Designing a nanobody against a STAS/SEC14 domain-containing protein from Bacillaceae

Target sequence: MYTVKIIDKEEKIGMLKWEGMVKATEIDNATADLKELHKEFGDQKYYLMVDVKDLKVFSPDAKEKIVEQQKWIKSSLHVSAVVMDKKLIERQLKELGSRSSTDEIEIFFPAYEEALAYLEELASKKSS

Starting nanobody, numbered sequentially along the chain: QVQLVESGGGLAQAGGSLRLSCAASGRSLRYYTMAWFRQPPGKEREFVAAGLSVGSTTYYADSVKGRFTISRDNAKNTVYLQMNSLKPEDTAVYYCAAGNTYDTSDPENVDYWGQGTQVTVSS

The predicted pose of the binder on its target:
Amino acid sequence: MYTVKIIDKEEKIGMLKWEGMVKATEIDNATADLKELHKEFGDQKYYLMVDVKDLKVFSPDAKEKIVEQQKWIKSSLHVSAVVMDKKLIERQLKELGSRSSTDEIEIFFPAYEEALAYLEELASKKSS
Amino acid sequence: QVQLVESGGGLAQAGGSLRLSCAASGRSLRYYTMAWFRQPPGKEREFVAAGLSVGSTTYYADSVKGRFTISRDNAKNTVYLQMNSLKPEDTAVYYCAAGNTYDTSDPENVDYWGQGTQVTVSS
Repeated sequence: MYTVKIIDKEEKIGMLKWEGMVKATEIDNATADLKELHKEFGDQKYYLMVDVKDLKVFSPDAKEKIVEQQKWIKSSLHVSAVVMDKKLIERQLKELGSRSSTDEIEIFFPAYEEALAYLEELASKKSS
Repeated sequence: QVQLVESGGGLAQAGGSLRLSCAASGRSLRYYTMAWFRQPPGKEREFVAAGLSVGSTTYYADSVKGRFTISRDNAKNTVYLQMNSLKPEDTAVYYCAAGNTYDTSDPENVDYWGQGTQVTVSS
């Protein structure tokens, strides 16, 4: 299951949440929603929270699609903040980020509130 | 390939000061947490200081709080450790560290380590 939504339209902060078992078709659906979210930000670079605290597993086919999604989305993002409090899963996610080179623009947090504060501070310092 | 290269170590007198530098190369670590660890003679490596890439958030081991200051220059891809009021107990090999995890005071969250620079404080 996934969720895509806007957290703060003015500061251009979006959210992608993954929970449970995630299949390849769900990655494709999330990509379509992320394209619509990018249009809501005027196709400008934005900040993304990736909430994966409730993720159990990506299927093997979904892992490959995540790498492709990350390659596609990287140029649209200033930074992503990834919320995960389980080190084993965090290490697996860091491996995917390395394969897509999104590790250059992502940082991991154990809690949603810390990740949000980080993104809000970054967004407030990027004046237009 | 990321490389972290420490410099500025050496011999200091008790009560003196040193400034360590850590230059990062190979890729941008702008959004990484940068940290310093040290290994005293015959002891385990221990945390010293860390700083987030933004928000000026820094944190320190109790033993160095008020004496050491971490800072960074993202344009130069460099992190610094200003060490004031040095004590003989500060004698150690100092290591630069980087990780894209908020809490890099845990060495398991470190993705890249430097080679280390020796700091020796005489009484």

All structures and binding outcomes here are computed predictions, and none has been measured experimentally.

1. Round 1 makes S53G/Y102V in the starting nanobody, and the result is predicted to bind more tightly. Glycine at 53 in CDR2 gives up a hydrogen bond to target Y118, while neighboring binder L52 settles against that ring. In CDR3, V102 keeps the tyrosine's backbone hydrogen bond with target F108 and its contact with F109, suggesting that this strand pairing needs no large side chain. This becomes the working design.

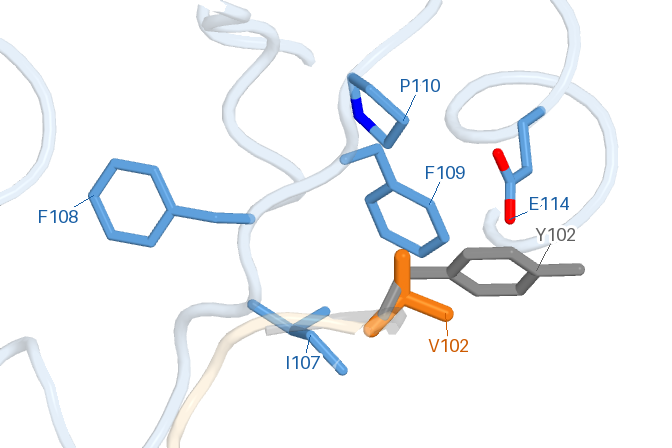
Y102V near target F108 and F109, with the old side chain in gray, the new one in orange and target residues in blue. Dashes in these pictures mark polar contacts in a single prediction; some don't hold up in repeat predictions, and the text doesn't count them.

2. T33I/V102M/N109W ranks far worse, and the working design stays. Binder T33 in CDR1 only grazes target I107, V102 pairs with the target strand, and N109 in CDR3 lies loosely by target K87, E90 and K94. The mutant cannot be placed reliably on the target. Every new side chain is larger, so crowding is plausible, but there are no contacts to confirm it.

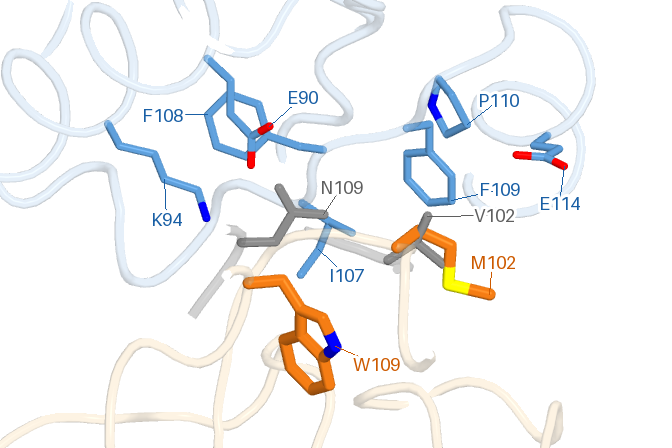
V102M/N109W near target E90, K94, F108 and F109.

3. For S28D/Y32L, both in CDR1, the predicted effect is strongly negative. Binder S28 lies against target E104 and hydrogen-bonds to it through the backbone, while Y32 touches and hydrogen-bonds to target D103. Again no dependable complex emerges. Aspartate may be repelled by this acidic patch, and leucine lacks tyrosine's hydrogen-bonding group. Neither mutation is kept.

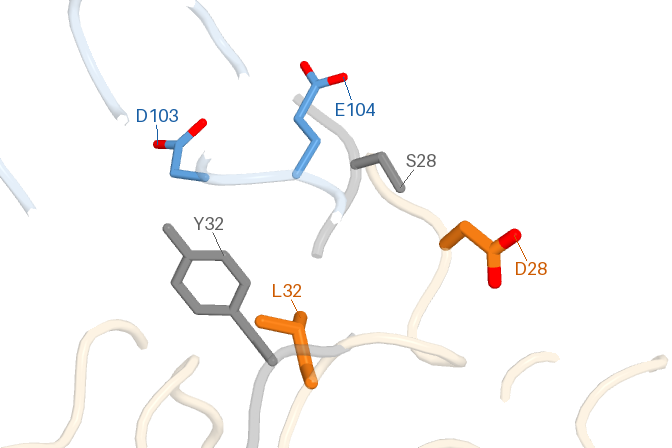
S28D/Y32L beside target D103 and E104.

4. L52V/V54P/N109K is predicted to bind more weakly and is set aside. In CDR2, V52 still meets target Y118 and P54 still meets L122, while K109 gains a salt bridge with target E90. However, binder N100 loses its hydrogen bond to the target E106 backbone, and binder T101 trades its K94 hydrogen bond and F108 packing for a bond to the F108 backbone. The new salt bridge apparently cannot offset the other changes.

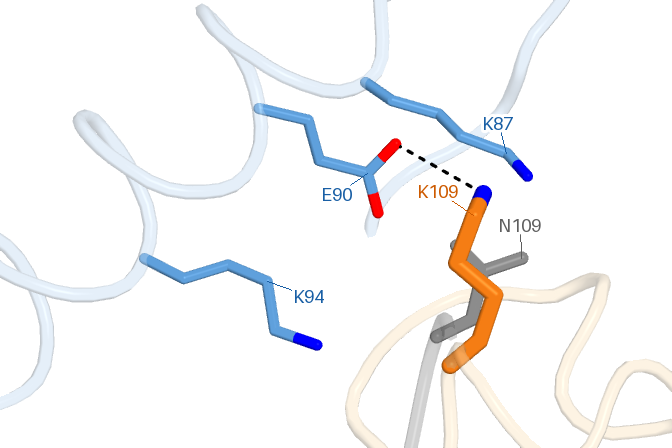
N109K among target K87, E90 and K94.

5. The CDR1 pair R27N/Y32K ranks much worse. N27 stays against target E104 but loses arginine's salt bridge with D103, and K32, despite its complementary charge, hardly reaches D103. Binder N100 bonds to the D103 backbone and leaves target F108. A positive charge nearby seems a poor substitute for side chains that actually engage this aspartate. The working design is unchanged.

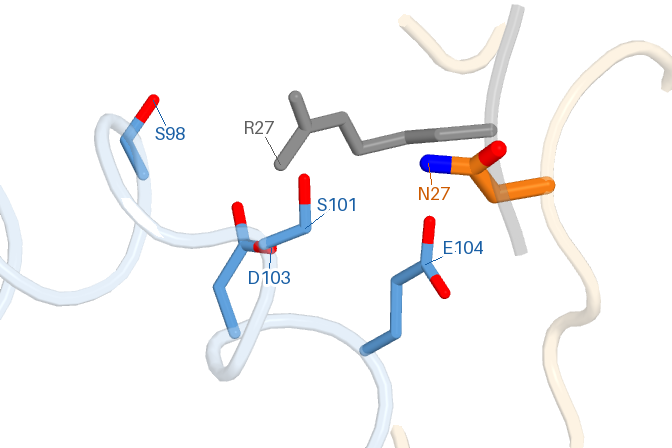
R27N beside target D103 and E104.

6. With Y31Q/Y32W, the predicted effect is negative, so the pair is dropped. Q31 in CDR1 keeps the tyrosine's contacts with target V79 and I105 and adds E104. W32 still covers target D103, now hydrogen-bonding to its backbone. Polar glutamine may suit the hydrophobic V79 and I105 poorly, although the contacts themselves show no clear loss.

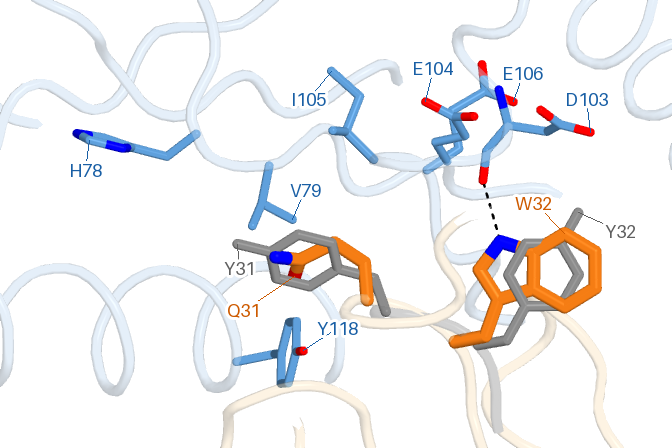
Y31Q/Y32W near target V79, D103, E104 and I105.

7. Y32W/G55S/V102A ranks better and becomes the working design. W32 engages target D103 as in round 6, so tryptophan here is compatible with a gain. In CDR2, G55 only brushes the target helix, whereas S55 rests against its Y118 and hydrogen-bonds to E121. A102 preserves the contacts with target F108 and F109. Elsewhere, binder Y31 reaches target L122, L52 reaches F109, and the V54 backbone bonds to K125. A snugger CDR2 may explain the gain, though no mutation is tested alone.

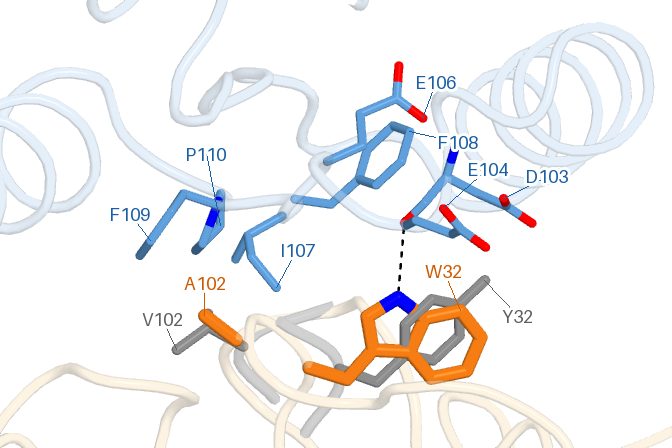
Y32W/V102A near target D103, F108 and F109.

8. S55Y/D111S is predicted to bind more weakly, and the working design stands. Y55 lies against target L122 and K125, giving up serine's contacts with Y118 and E121. The backbone hydrogen bonds from binder V54 to K125 and S56 to E121 disappear, although the Y31 backbone gains one to Y118. In CDR3, S111 loses the salt bridge with target K94. Either the bulky ring or the missing charge could be responsible.

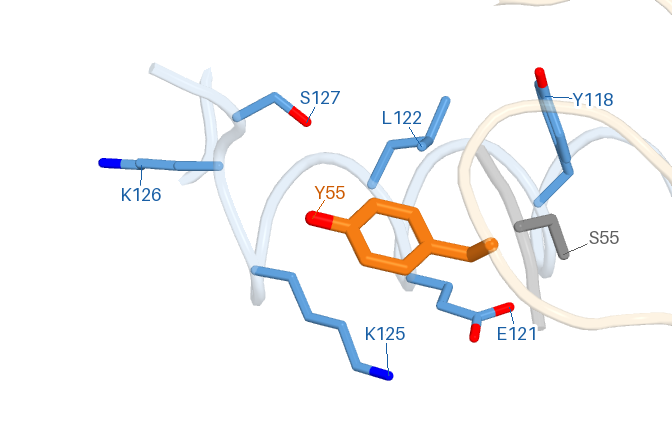
S55Y beside target Y118, E121, L122 and K125.

9. The predicted effect of Y31V/N109D is positive, and both mutations enter the working design. V31 keeps only target I105 from the tyrosine's wider footprint, which includes V79 and L122. D109 turns a hydrogen bond with target K87 into a salt bridge, though it sits near the like-charged E90. Binder R30 now bonds to the target H78 backbone, V54 meets Y118, and N100 meets I107. The charge pair may help, and the smaller valine may let the loops sit closer.

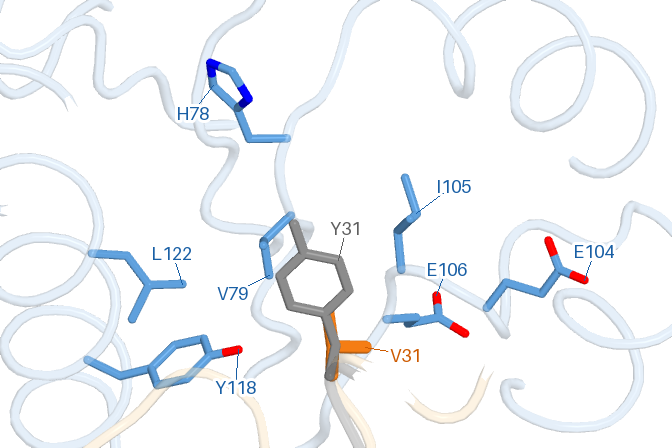
Y31V near target V79, I105 and L122.

10. L52F/V54P is predicted to bind far more weakly and is discarded. L52 bridges target F109 and Y118, but F52 holds neither steadily. P54 keeps valine's hydrophobic contacts with target Y118 and L122, yet the backbone hydrogen bond to K125 is gone. Binder S56 also loses its backbone bond to E121, and N100 leaves I107. The larger ring and the rigid proline may each unseat CDR2.

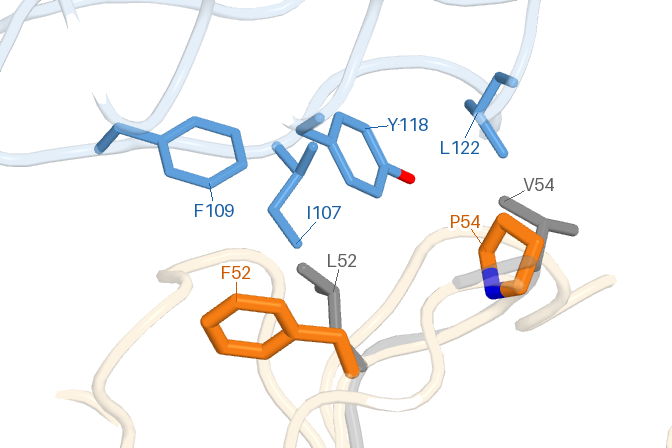
L52F/V54P near target F109, Y118 and L122.

11. R27Q/S55P ranks worse than the working design, which is retained. Q27 touches target E104 but, being neutral, cannot keep the salt bridge with D103. P55 has no hydroxyl for target E121 and only skims the helix. Binder V31 and V54 pick up contacts, but the V54 and S56 backbone hydrogen bonds go, as does N100's contact with target I107. The added contacts seem not to repay these losses.

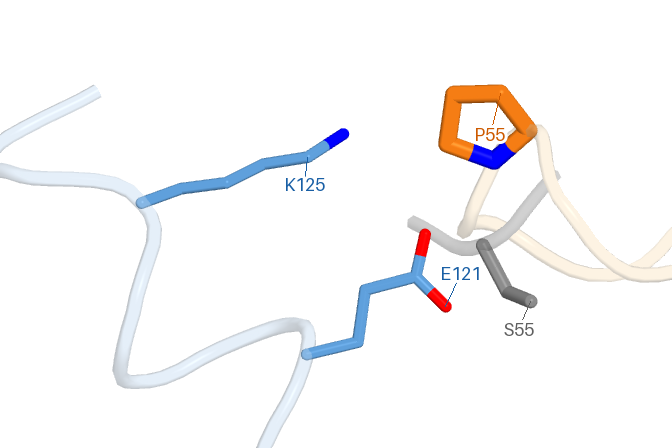
S55P near target E121 and K125, with the old binder laid onto the new pose.

12. W32N/S55Y/N100M has a strongly negative predicted effect and is not adopted. The small N32 scarcely contacts target D103, and Y55 again abandons Y118 and E121 for L122. M100 in CDR3 keeps the backbone pairing with target F108, but exchanges the E106 hydrogen bond and I107 contact for contacts with K94 and D103. Binder R30, L52 and V54 lose interactions too. With all three loops disturbed, the cost cannot be assigned to one mutation.

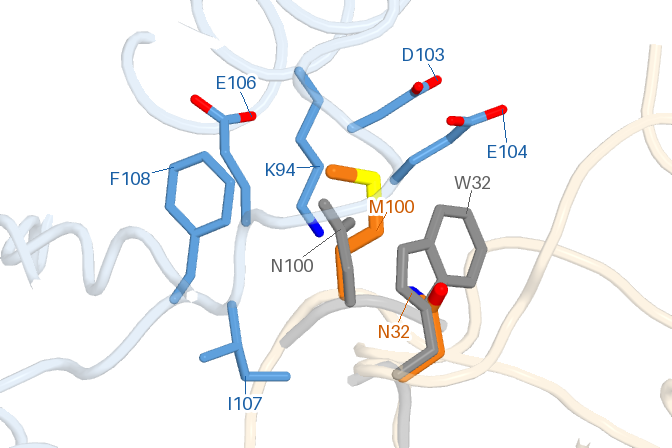
W32N/N100M near target K94, D103, E106 and F108.

13. A102P/D109S/D111Y, all in CDR3, ranks far worse and is left behind. P102 touches target I107 and F109, but proline has no backbone NH, and the hydrogen bond with F108 is lost. S109 gives up the K87 salt bridge. Y111 leans on target K94, which D111 by now only grazes. Binder N100 turns from E106 and I107 toward K94, and T101 releases E90. Broken strand pairing and the lost charge are both plausible causes.

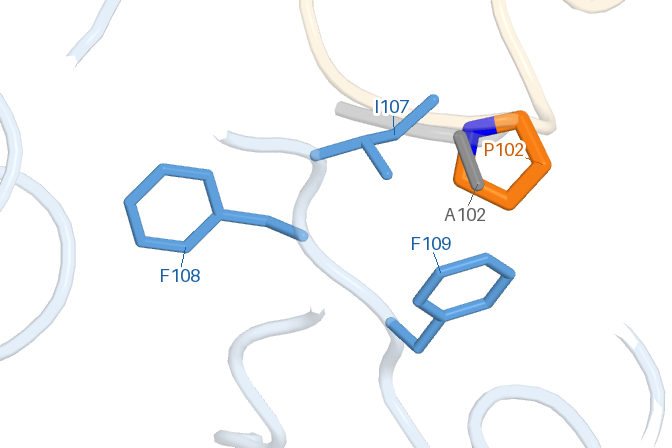
A102P beside target I107, F108 and F109.

14. With L52F/S56R/D109Q, the nanobody is predicted to bind much more weakly, so the working design holds. F52 contacts target I107 and Y118 but misses F109. In CDR2, R56 loses serine's backbone and side-chain hydrogen bonds to target E121 and brings positive charge close to K125, where repulsion is likely. Neutral Q109 forfeits the salt bridge with target K87.

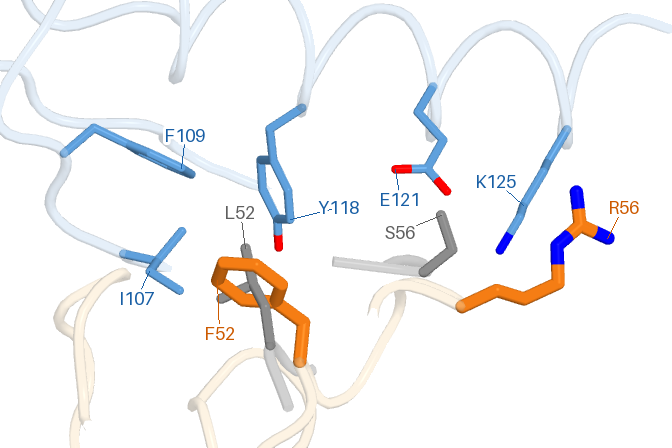
L52F/S56R near target F109, Y118, E121 and K125.

15. For S55D/T101I, the predicted effect is large and negative, and neither is kept. D55 still touches target Y118, but both it and binder S56 lose their hydrogen bonds to E121, perhaps because the acidic groups repel. The V54 bond to K125 also goes. In CDR3, I101 lies against target E90, K94 and F108 but cannot replace threonine's hydrogen bonds to the charged pair.

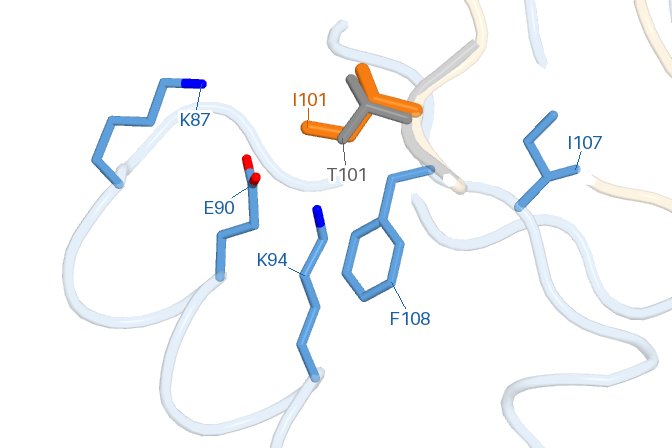
T101I among target E90, K94 and F108.

The best design overall is the working design from round 9, which carries Y31V/Y32W/S53G/G55S/Y102A/N109D relative to the start. It ranks far better than the starting nanobody, and its interface is predicted with confidence.

Final sequence: QVQLVESGGGLAQAGGSLRLSCAASGRSLRVWTMAWFRQPPGKEREFVAAGLGVSSTTYYADSVKGRFTISRDNAKNTVYLQMNSLKPEDTAVYYCAAGNTADTSDPEDVDYWGQGTQVTVSS

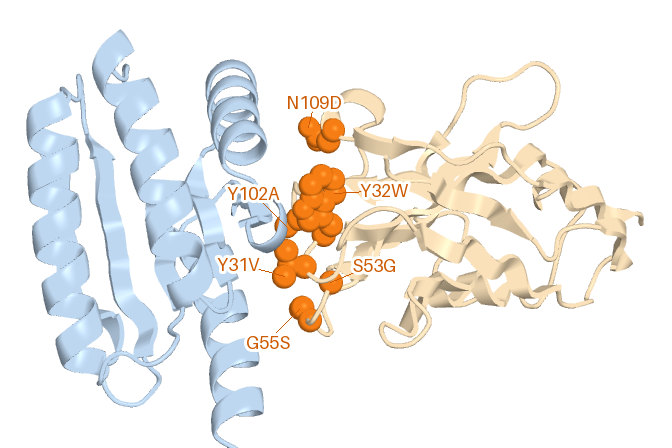
The final complex, with the target in pale blue, the binder in pale orange and side chains that differ from the start as orange spheres.

Because the mutations come in groups, the preferences at single positions are inferences. In CDR3, the predictions favor backbone pairing of binder N100 and A102 with target F108, with a small side chain at 102 and no proline. They also favor polar partners for the adjacent charged helix: binder T101 for target E90 and K94, binder E108 for R91, and binder D109 for K87.

In CDR1, they favor R27 and an aromatic hydrogen-bond donor at 32, both engaging target D103, along with R30 at the target H78 backbone and a compact hydrophobic residue at 31 against target I105. Designs that remove R27, acidify position 28 or lose the ring at 32 all rank worse.

In CDR2, they favor aliphatic L52 and V54 against target F109, Y118 and L122, and small hydroxyl-bearing S55 and S56 for target E121. The substitutions to avoid there, on these predictions, are phenylalanine at 52, proline at 54 or 55, and bulky or charged side chains at 55 and 56.